Designing a minibinder for a Sphingomonas FKBP-type isomerase

The starting design is a 63-residue, three-helix minibinder that lays its second helix across an FKBP-type peptidyl-prolyl cis-trans isomerase from Sphingomonas. All structures and binding outcomes here are predictions from modelled complexes, not measurements.

Target sequence: MRVRSLFVVALAMLSPVAVEAQTAPVVGDPVALFLQHNRSADHAVIETASGLQYKVLTPGSEALHPTADDVALVMYKGSLTDGTVFDQSERPTPMAISEVVPGFSEALTLMARGAKYRVWIKPSLGYGDQATGPIPANSVLVFDIEMIDWKTRAELMEMRQRAQAPVTPTVPPPAK

Starting binder sequence: MIEELLKYIYSKLDIFSEETVIKLSLFAYIMKKKYDESSSPEEKKKTVEELYEYFEEKRKKIQ

Here is the predicted structure of the unmutated complex.
Amino acid sequence: MRVRSLFVVALAMLSPVAVEAQTAPVVGDPVALFLQHNRSADHAVIETASGLQYKVLTPGSEALHPTADDVALVMYKGSLTDGTVFDQSERPTPMAISEVVPGFSEALTLMARGAKYRVWIKPSLGYGDQATGPIPANSVLVFDIEMIDWKTRAELMEMRQRAQAPVTPTVPPPAK
Amino acid sequence: MIEELLKYIYSKLDIFSEETVIKLSLFAYIMKKKYDESSSPEEKKKTVEELYEYFEEKRKKIQ
């Protein structure tokens, strides 16, 4: 049986954690610096536990807001931090809330019907380190979102069923 | 009118994925509400056209 105490000491001296600490100072991370400044420069900006940042432009008309399982109808405009627009809805656009990037999905779940938010989505909640069409790698996404309406999937399925159902035959009352 | 278009759209839902059906259902609901609330024949016509265009976009993609 080998004596492992020397290996453990040597392994601790070479641990990846120690090497990472030596390289830890990430001075000038432009994403982190932008988001830190964005939060500190405007007290109306709120940051969630995930790191999503948002500002309420219009709070909406209800206390209820959707969950990730629901369907939203939105108008939106997406831009980079330099103001370059990469996408903009031309008409109300239905979205399954769970199908969009995580930061956008979270933002929708915060919004009541009729709300308008400005949202800053860090890369880890967006498209990450992959360039995606007009969006460069490691981009912070800025969205202005209007929540026109939202419905649960159950509500939409019930509405579809009623629209397709024939006039219901009635079950005769039981004889006594 | 919008009632006839809605009947046609709902009769075609089986060609779409469930995801497309729920999106189309929400859009159709909102377009019908907008149509019913409009007092202008021109606005009603635009609403019907908008619903038809959305439906055709989805049908052409076969989702």
């Amino acid at each position: 049986m080998r004596v492992r105490s020397l290996f453990v000491v040597a392994l601790a001296m070479l641990s990846p954690v120690a090497v990472e600490a030596q390289t830890a100072p990430v001075v000038g991370d432009p994403v982190a610096l932008f988001l830190q400044h964005n939060r500190s420069a405007d007290h109306a900006v709120i940051e969630t536990a995930s790191g999503l940042q948002y500002k309420v432009l219009t709070p909406g008309s209800e206390a209820l807001h959707p969950t990730a399982d629901d369907v939203a109808l939105v108008m939106y405009k997406g831009s980079l931090t330099d103001g370059t627009v990469f996408d903009q809805s031309e008409r109300p656009t239905p979205m399954a809330i769970s199908e969009v990037v995580p930061g956008f999905s979270e933002a929708l779940t915060l919004m009541a019907r009729g709300a308008k938010y400005r949202v800053w989505i860090k890369p880890s909640l967006g498209y990450g380190d992959q360039a995606t069409g007009p969006i460069p790698a490691n981009s912070v996404l800025v969205f202005d979102i209007e929540m026109i309406d939202w419905k649960t999937r159950a509500e939409l399925m019930e509405m579809r069923q009623r629209a397709q159902a024939p006039v219901t035959p009635t079950v005769p009352p039981p004889a006594k | 009118m919008i009632e006839e278009l809605l009947k046609y759209i709902y009769s075609k839902l089986d060609i779409f994925s469930e995801e497309t059906v729920i999106k189309l259902s929400l859009f159709a609901y909102i377009m019908k509400k907008k149509y019913d609330e409009s007092s202008s024949p021109e606005e009603k016509k635009k609403t019907v056209e908008e619903l038809y265009e959305y439906f055709e976009e989805k049908r052409k993609k076969i989702q």

The binder's second helix spans the target's strand residues Val71, Leu73 and Pro94 and the helical stretch from Arg153 to Arg160. Its first helix meets target Arg160, Ala163 and Gln164, while its third reaches Arg91 and Pro94. Each variant is made from, and compared with, the best design so far, called the parent. Changes are always in the binder.

1. Q: What happens when Leu26, in the middle of the second helix, changes to Glu? A: The modelled interface deteriorates sharply. Leu26 nestles among target Val71, Ala72, Leu73, Lys151 and Leu156, whereas the variant has no reliable placement. Burying a carboxylate in this largely nonpolar site probably costs too much, even with a lysine nearby. The parent stays.

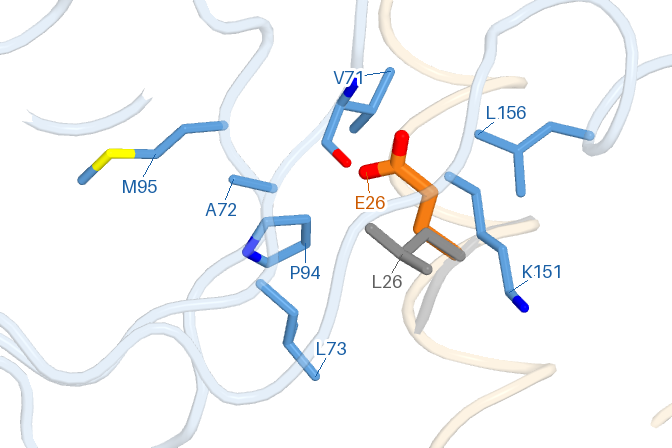
Leu26 to Glu, overlaid on the parent's pose near Val71, Leu73 and Leu156, with the old side chain gray, the new one orange and target residues blue. Each close-up shows one of several predicted models, with close polar atoms joined by dashes; only those that persist from model to model count as bonds in the text.

2. Q: How does Leu13 to Phe, in the first helix, fare together with Leu26 to Ile? A: The pair is predicted to impair binding severely and is dropped. Leu13 rests on target Arg160 in the parent, but the variant cannot be positioned with confidence. Isoleucine's earlier branch may fit the Leu26 site poorly, or phenylalanine may be too bulky; the effects cannot be separated.

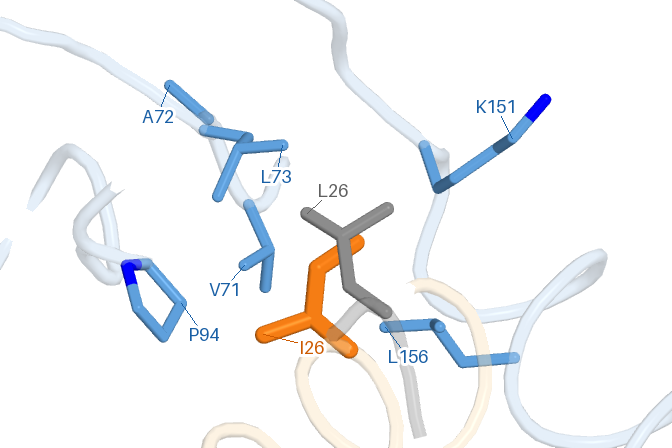
Leu26 to Ile beside target Val71, Leu73 and Leu156.

3. Q: What does Ile22 to Val do in the second helix? A: The modelled interaction gets stronger. Valine still touches target Val71 and Arg153 and adds Leu156, although binder Phe27 loses Pro92. The shorter nonpolar side chain may let the helix settle more snugly. This variant becomes the parent.

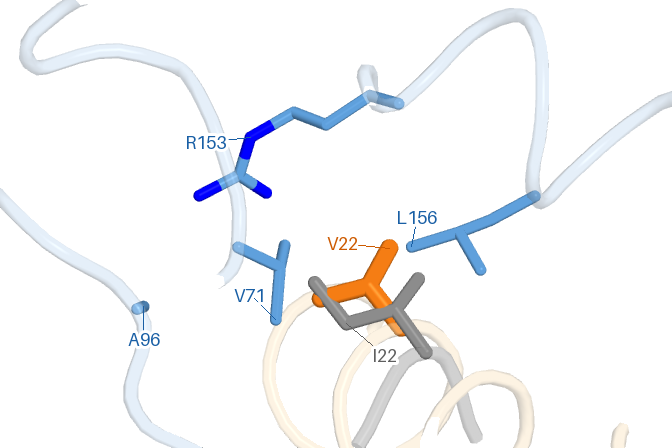
Ile22 to Val among target Val71, Arg153 and Leu156.

4. Q: What follows from Glu19 to Arg with Lys23 to Asn, both in the second helix? A: The modelled interaction gets much weaker, with no dependable pose. In the parent, Glu19 forms a salt bridge with target Arg153, and Lys23 forms one with Glu99 while lying against Pro94. Losing both charge pairs could explain the result, though neither change is isolated. Both are discarded.

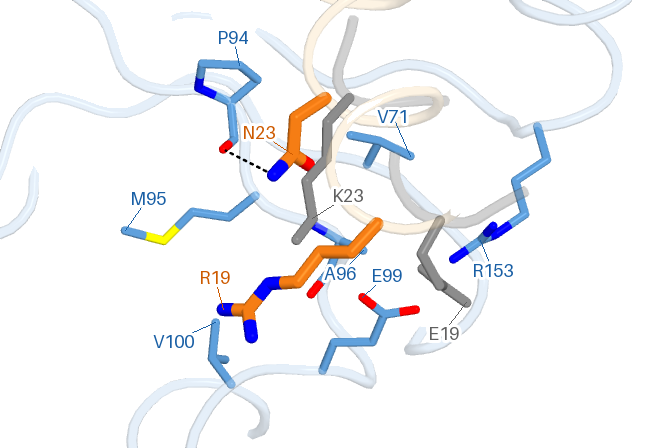
Glu19 to Arg and Lys23 to Asn near target Pro94, Glu99 and Arg153.

5. Q: And Glu19 to Met by itself? A: This is predicted to impair binding, so Glu19 stays. Methionine lies against target Glu99 and Arg153, removing the like-charge encounter with the former but also the salt bridge to the latter. Binder Glu18 pairs with Arg153 instead, apparently without making up the loss.

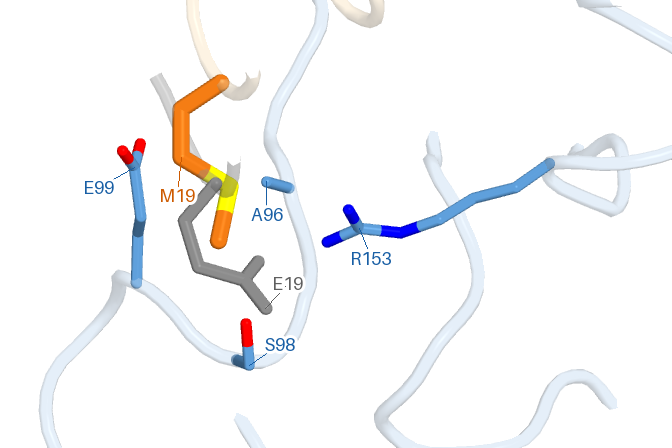
Glu19 to Met beside target Glu99 and Arg153.

6. Q: How do Phe27 to Tyr in the second helix and Glu50 to Ser in the third compare with the parent? A: Predicted binding is essentially unchanged. Tyrosine keeps phenylalanine's contact with target Pro94 and adds Leu73 and Pro92, while position 50 only grazes Arg91 either way. The extra contact brings no evident gain, and neither change is kept.

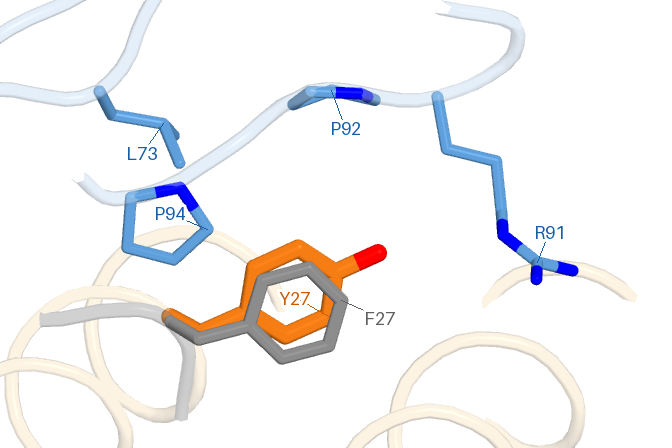
Phe27 to Tyr near target Leu73, Pro92 and Pro94.

7. Q: What comes of Tyr10 to Arg in the first helix, combined with Phe27 to Trp? A: The modelled interface deteriorates. Arg10 retains target Ala163 but loses tyrosine's contact with Arg160 and the backbone hydrogen bond to Gln164. Trp27 spreads beyond Pro94 to Leu73, Arg91 and Pro92, while binder Ile30 loses Asp149. Either a positive charge near Arg160 or the larger ring could be responsible. The parent stands.

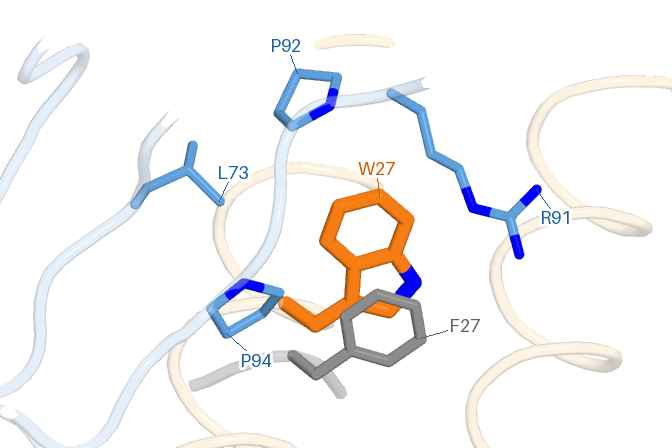
Phe27 to Trp near target Leu73, Arg91, Pro92 and Pro94.

8. Q: What is the effect of Leu26 to Lys? A: It is predicted to impair binding greatly and is rejected. Leucine's fit against target Val71, Leu73 and Leu156 gives way to an uncertain pose. Together with the glutamate variant, this suggests that the site accepts neither charge.

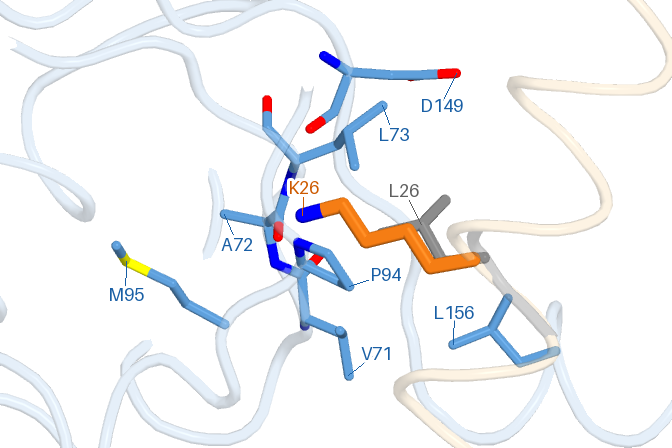
Leu26 to Lys, overlaid on the parent's pose near target Val71, Leu73 and Leu156.

9. Q: What about Tyr29 to Lys, further along the second helix? A: The modelled interaction becomes far weaker, so Tyr29 remains. Its ring lies against target Lys151 and Met159, whereas the variant finds no convincing position. Lysine probably sacrifices that broad surface while bringing like charges together.

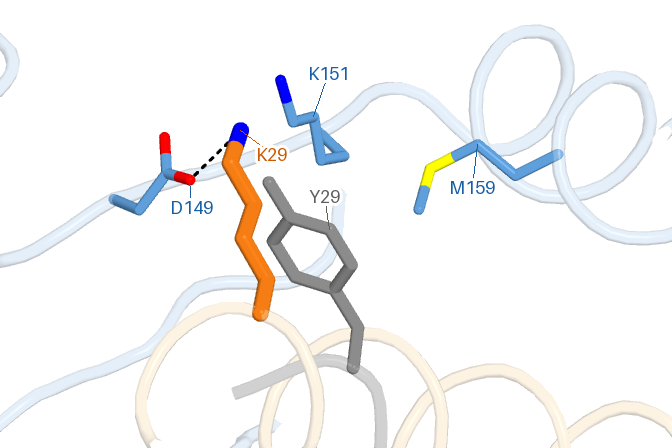
Tyr29 to Lys near target Lys151 and Met159.

10. Q: How does Val22 to Met do alongside Glu50 to Tyr? A: The modelled interaction gets weaker. Met22 keeps target Arg153 and Leu156 but loses Val71. Tyr50 presses on Arg91, which glutamate only brushed, and hydrogen-bonds to the Pro92 backbone, but binder Glu57 loses its salt bridge to Arg91. Either loss might outweigh the gains, and the pair is set aside.

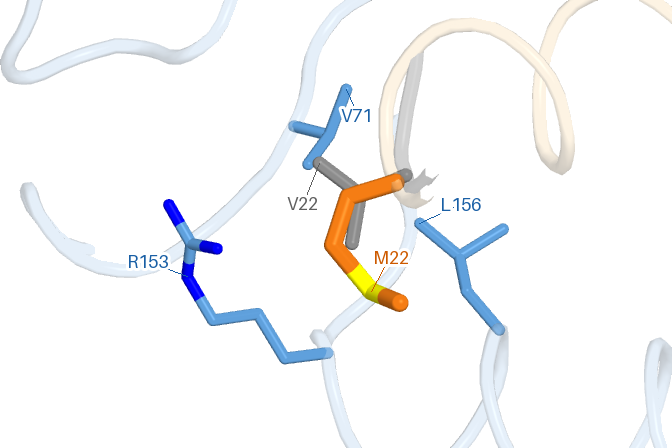
Val22 to Met among target Val71, Arg153 and Leu156.

11. Q: What happens with Ser25 to Leu in the second helix? A: The modelled interface improves greatly. Serine touches target Leu156; leucine covers it and reaches Arg160 too, plausibly burying the nonpolar stem of that arginine. Binder Phe27 regains Pro92, while Tyr10 loses Arg160 and Val22 loses Arg153. This is the new parent.

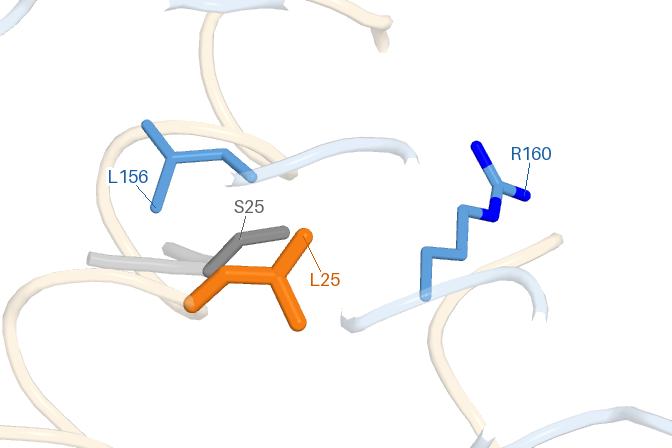
Ser25 to Leu beside target Leu156 and Arg160.

12. Q: Does Met1 to Gly, at the binder's N-terminus, matter? A: The modelled interaction stays about as strong. Neither residue has a lasting contact with the target, and renewed contact between binder Val22 and target Arg153 makes no evident difference. Met1 is retained.

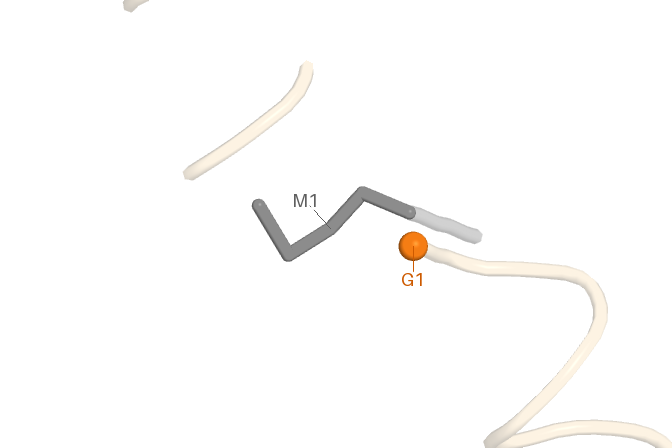
Met1 to Gly, with no target residue near enough to show.

13. Q: How does Lys23 to Arg fare? A: Predicted binding holds level, and the parent is kept. Arginine preserves the salt bridge to target Glu99 and the contact with Pro94, though not the one with Met95. Either long, positive side chain seems to serve.

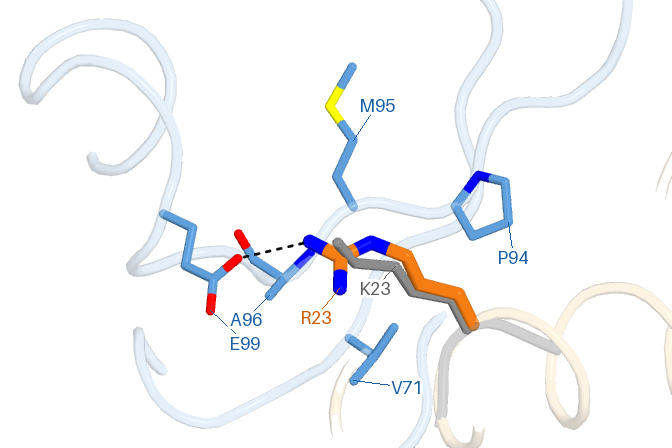
Lys23 to Arg near target Pro94, Met95 and Glu99.

14. Q: What does Leu13 to Asp do? A: The modelled interface deteriorates, so Leu13 stays. Leucine only skims target Arg160 and Gln164 in this parent, whereas aspartate forms a salt bridge with Arg160. However, binder Asp14 loses its own bridge to that arginine, Val21 loses touch with it, and Phe27 loses Pro92. The new pairing seems to displace existing interactions, despite small gains at Glu19 and Val22.

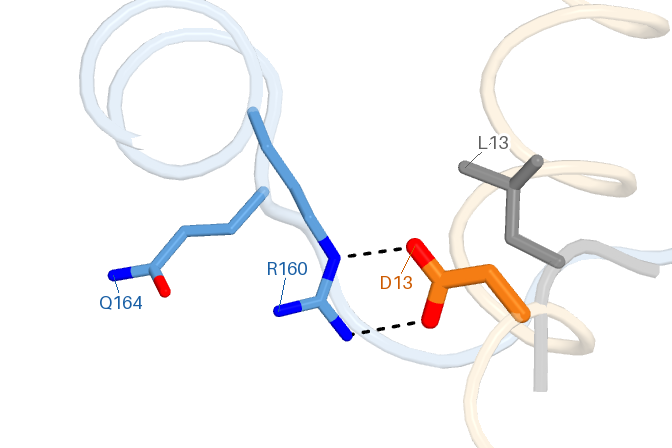
Leu13 to Asp beside target Arg160 and Gln164.

15. Q: What results from Lys23 to Glu? A: A large loss of binding is predicted. Glutamate keeps target Pro94 and Met95 and adds a hydrogen bond to the Ala96 backbone, but the salt bridge to Glu99 disappears. Binder Phe27 and Tyr54 also lose Pro92 and Arg91, respectively. Replacing attraction to Glu99 with repulsion is the likely cause, and Lys23 remains.

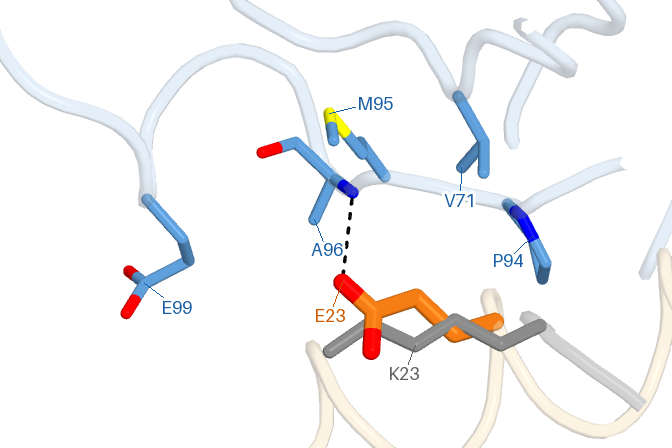
Lys23 to Glu near target Pro94, Ala96 and Glu99.

16. Q: How do Ile30 to His in the second helix and Glu56 to Gln in the third perform together? A: They are predicted to improve binding, and both are carried forward. Histidine keeps isoleucine's contact with target Leu73 and trades Asp149 for Pro92, whose ring may suit a flat side chain. Position 56 has no persistent target contact before or after. His30 is thus the likelier contributor, but no variant isolates it.

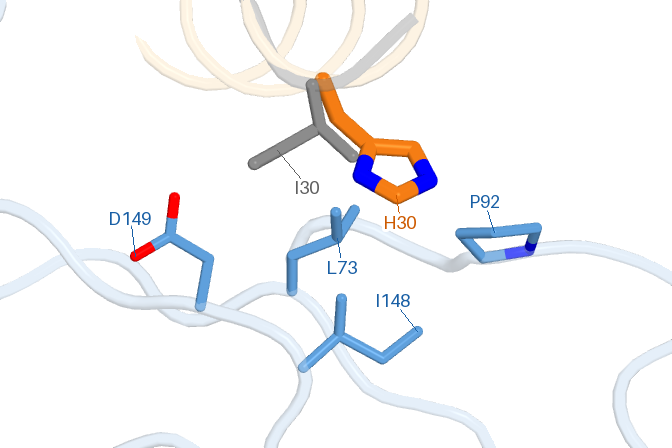
Ile30 to His near target Leu73, Pro92 and Asp149.

17. Q: What is the effect of Lys58 to Gln in the third helix? A: The modelled interface is much the same. Neither side chain consistently reaches the target, which may be why removing the charge matters little. The change is not adopted.

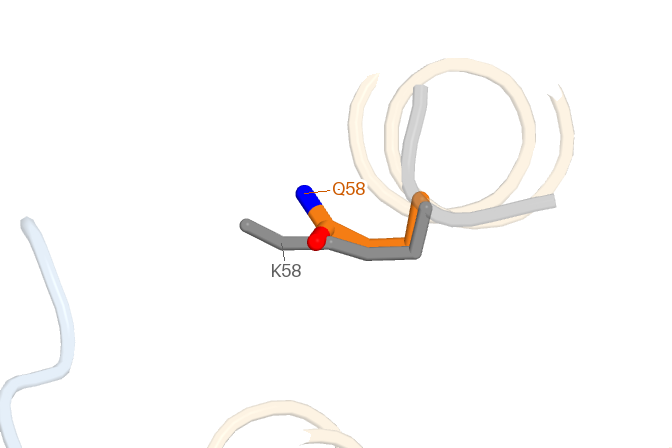
Lys58 to Gln, with no target residue close enough to draw.

18. Q: What about Glu53 to Asp, also in the third helix? A: Predicted binding hardly moves. The side chain shortens but keeps its charge, and neither version steadily engages the target. The parent is retained.

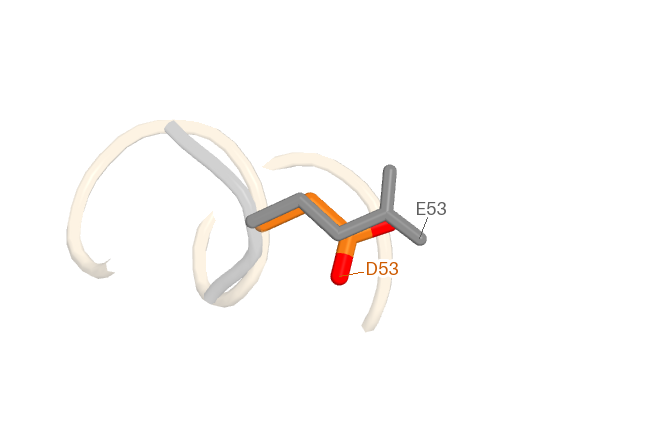
Glu53 to Asp, with no target residue in range.

The best design overall is variant 16, carrying Ile22 to Val, Ser25 to Leu, Ile30 to His and Glu56 to Gln. Its interface is modelled with confidence, and it is predicted to bind far better than the starting design.

Final binder sequence: MIEELLKYIYSKLDIFSEETVVKLLLFAYHMKKKYDESSSPEEKKKTVEELYEYFQEKRKKIQ

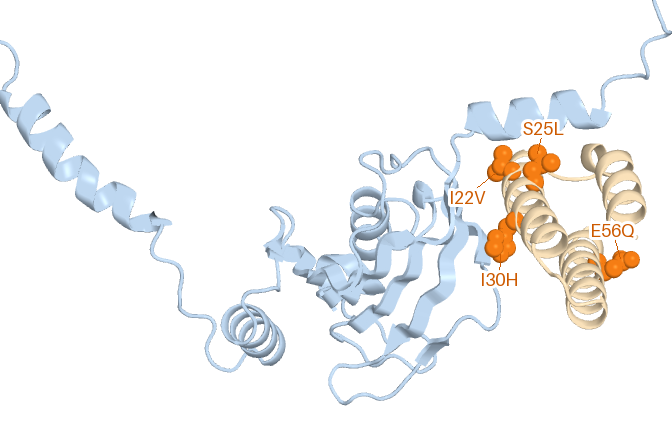
The final complex, with the target pale blue, the binder pale orange and side chains that differ from the start as orange spheres.

The predictions favor a nonpolar core on the binder's second helix: Leu26 against target Val71, Ala72 and Leu73, compact Val22 against Val71 and Leu156, and Leu25 over Leu156 and Arg160. Rings flank this core, with Tyr29 on target Lys151 and Met159, Phe27 on Pro92 and Pro94, and, less certainly, His30 on Leu73 and Pro92.

Around the edge, they favor complementary charges: Lys or Arg at binder position 23 for target Glu99, and Glu19 for Arg153. The best design also pairs binder Asp14 with target Arg160 and Glu57 with Arg91. The predictions argue against either charge at position 26, lysine at 29, an acid at 23, and an aspartate at 13 that competes for Arg160. Extra contacts are no guarantee of better predicted binding, especially when they come at the expense of an existing salt bridge.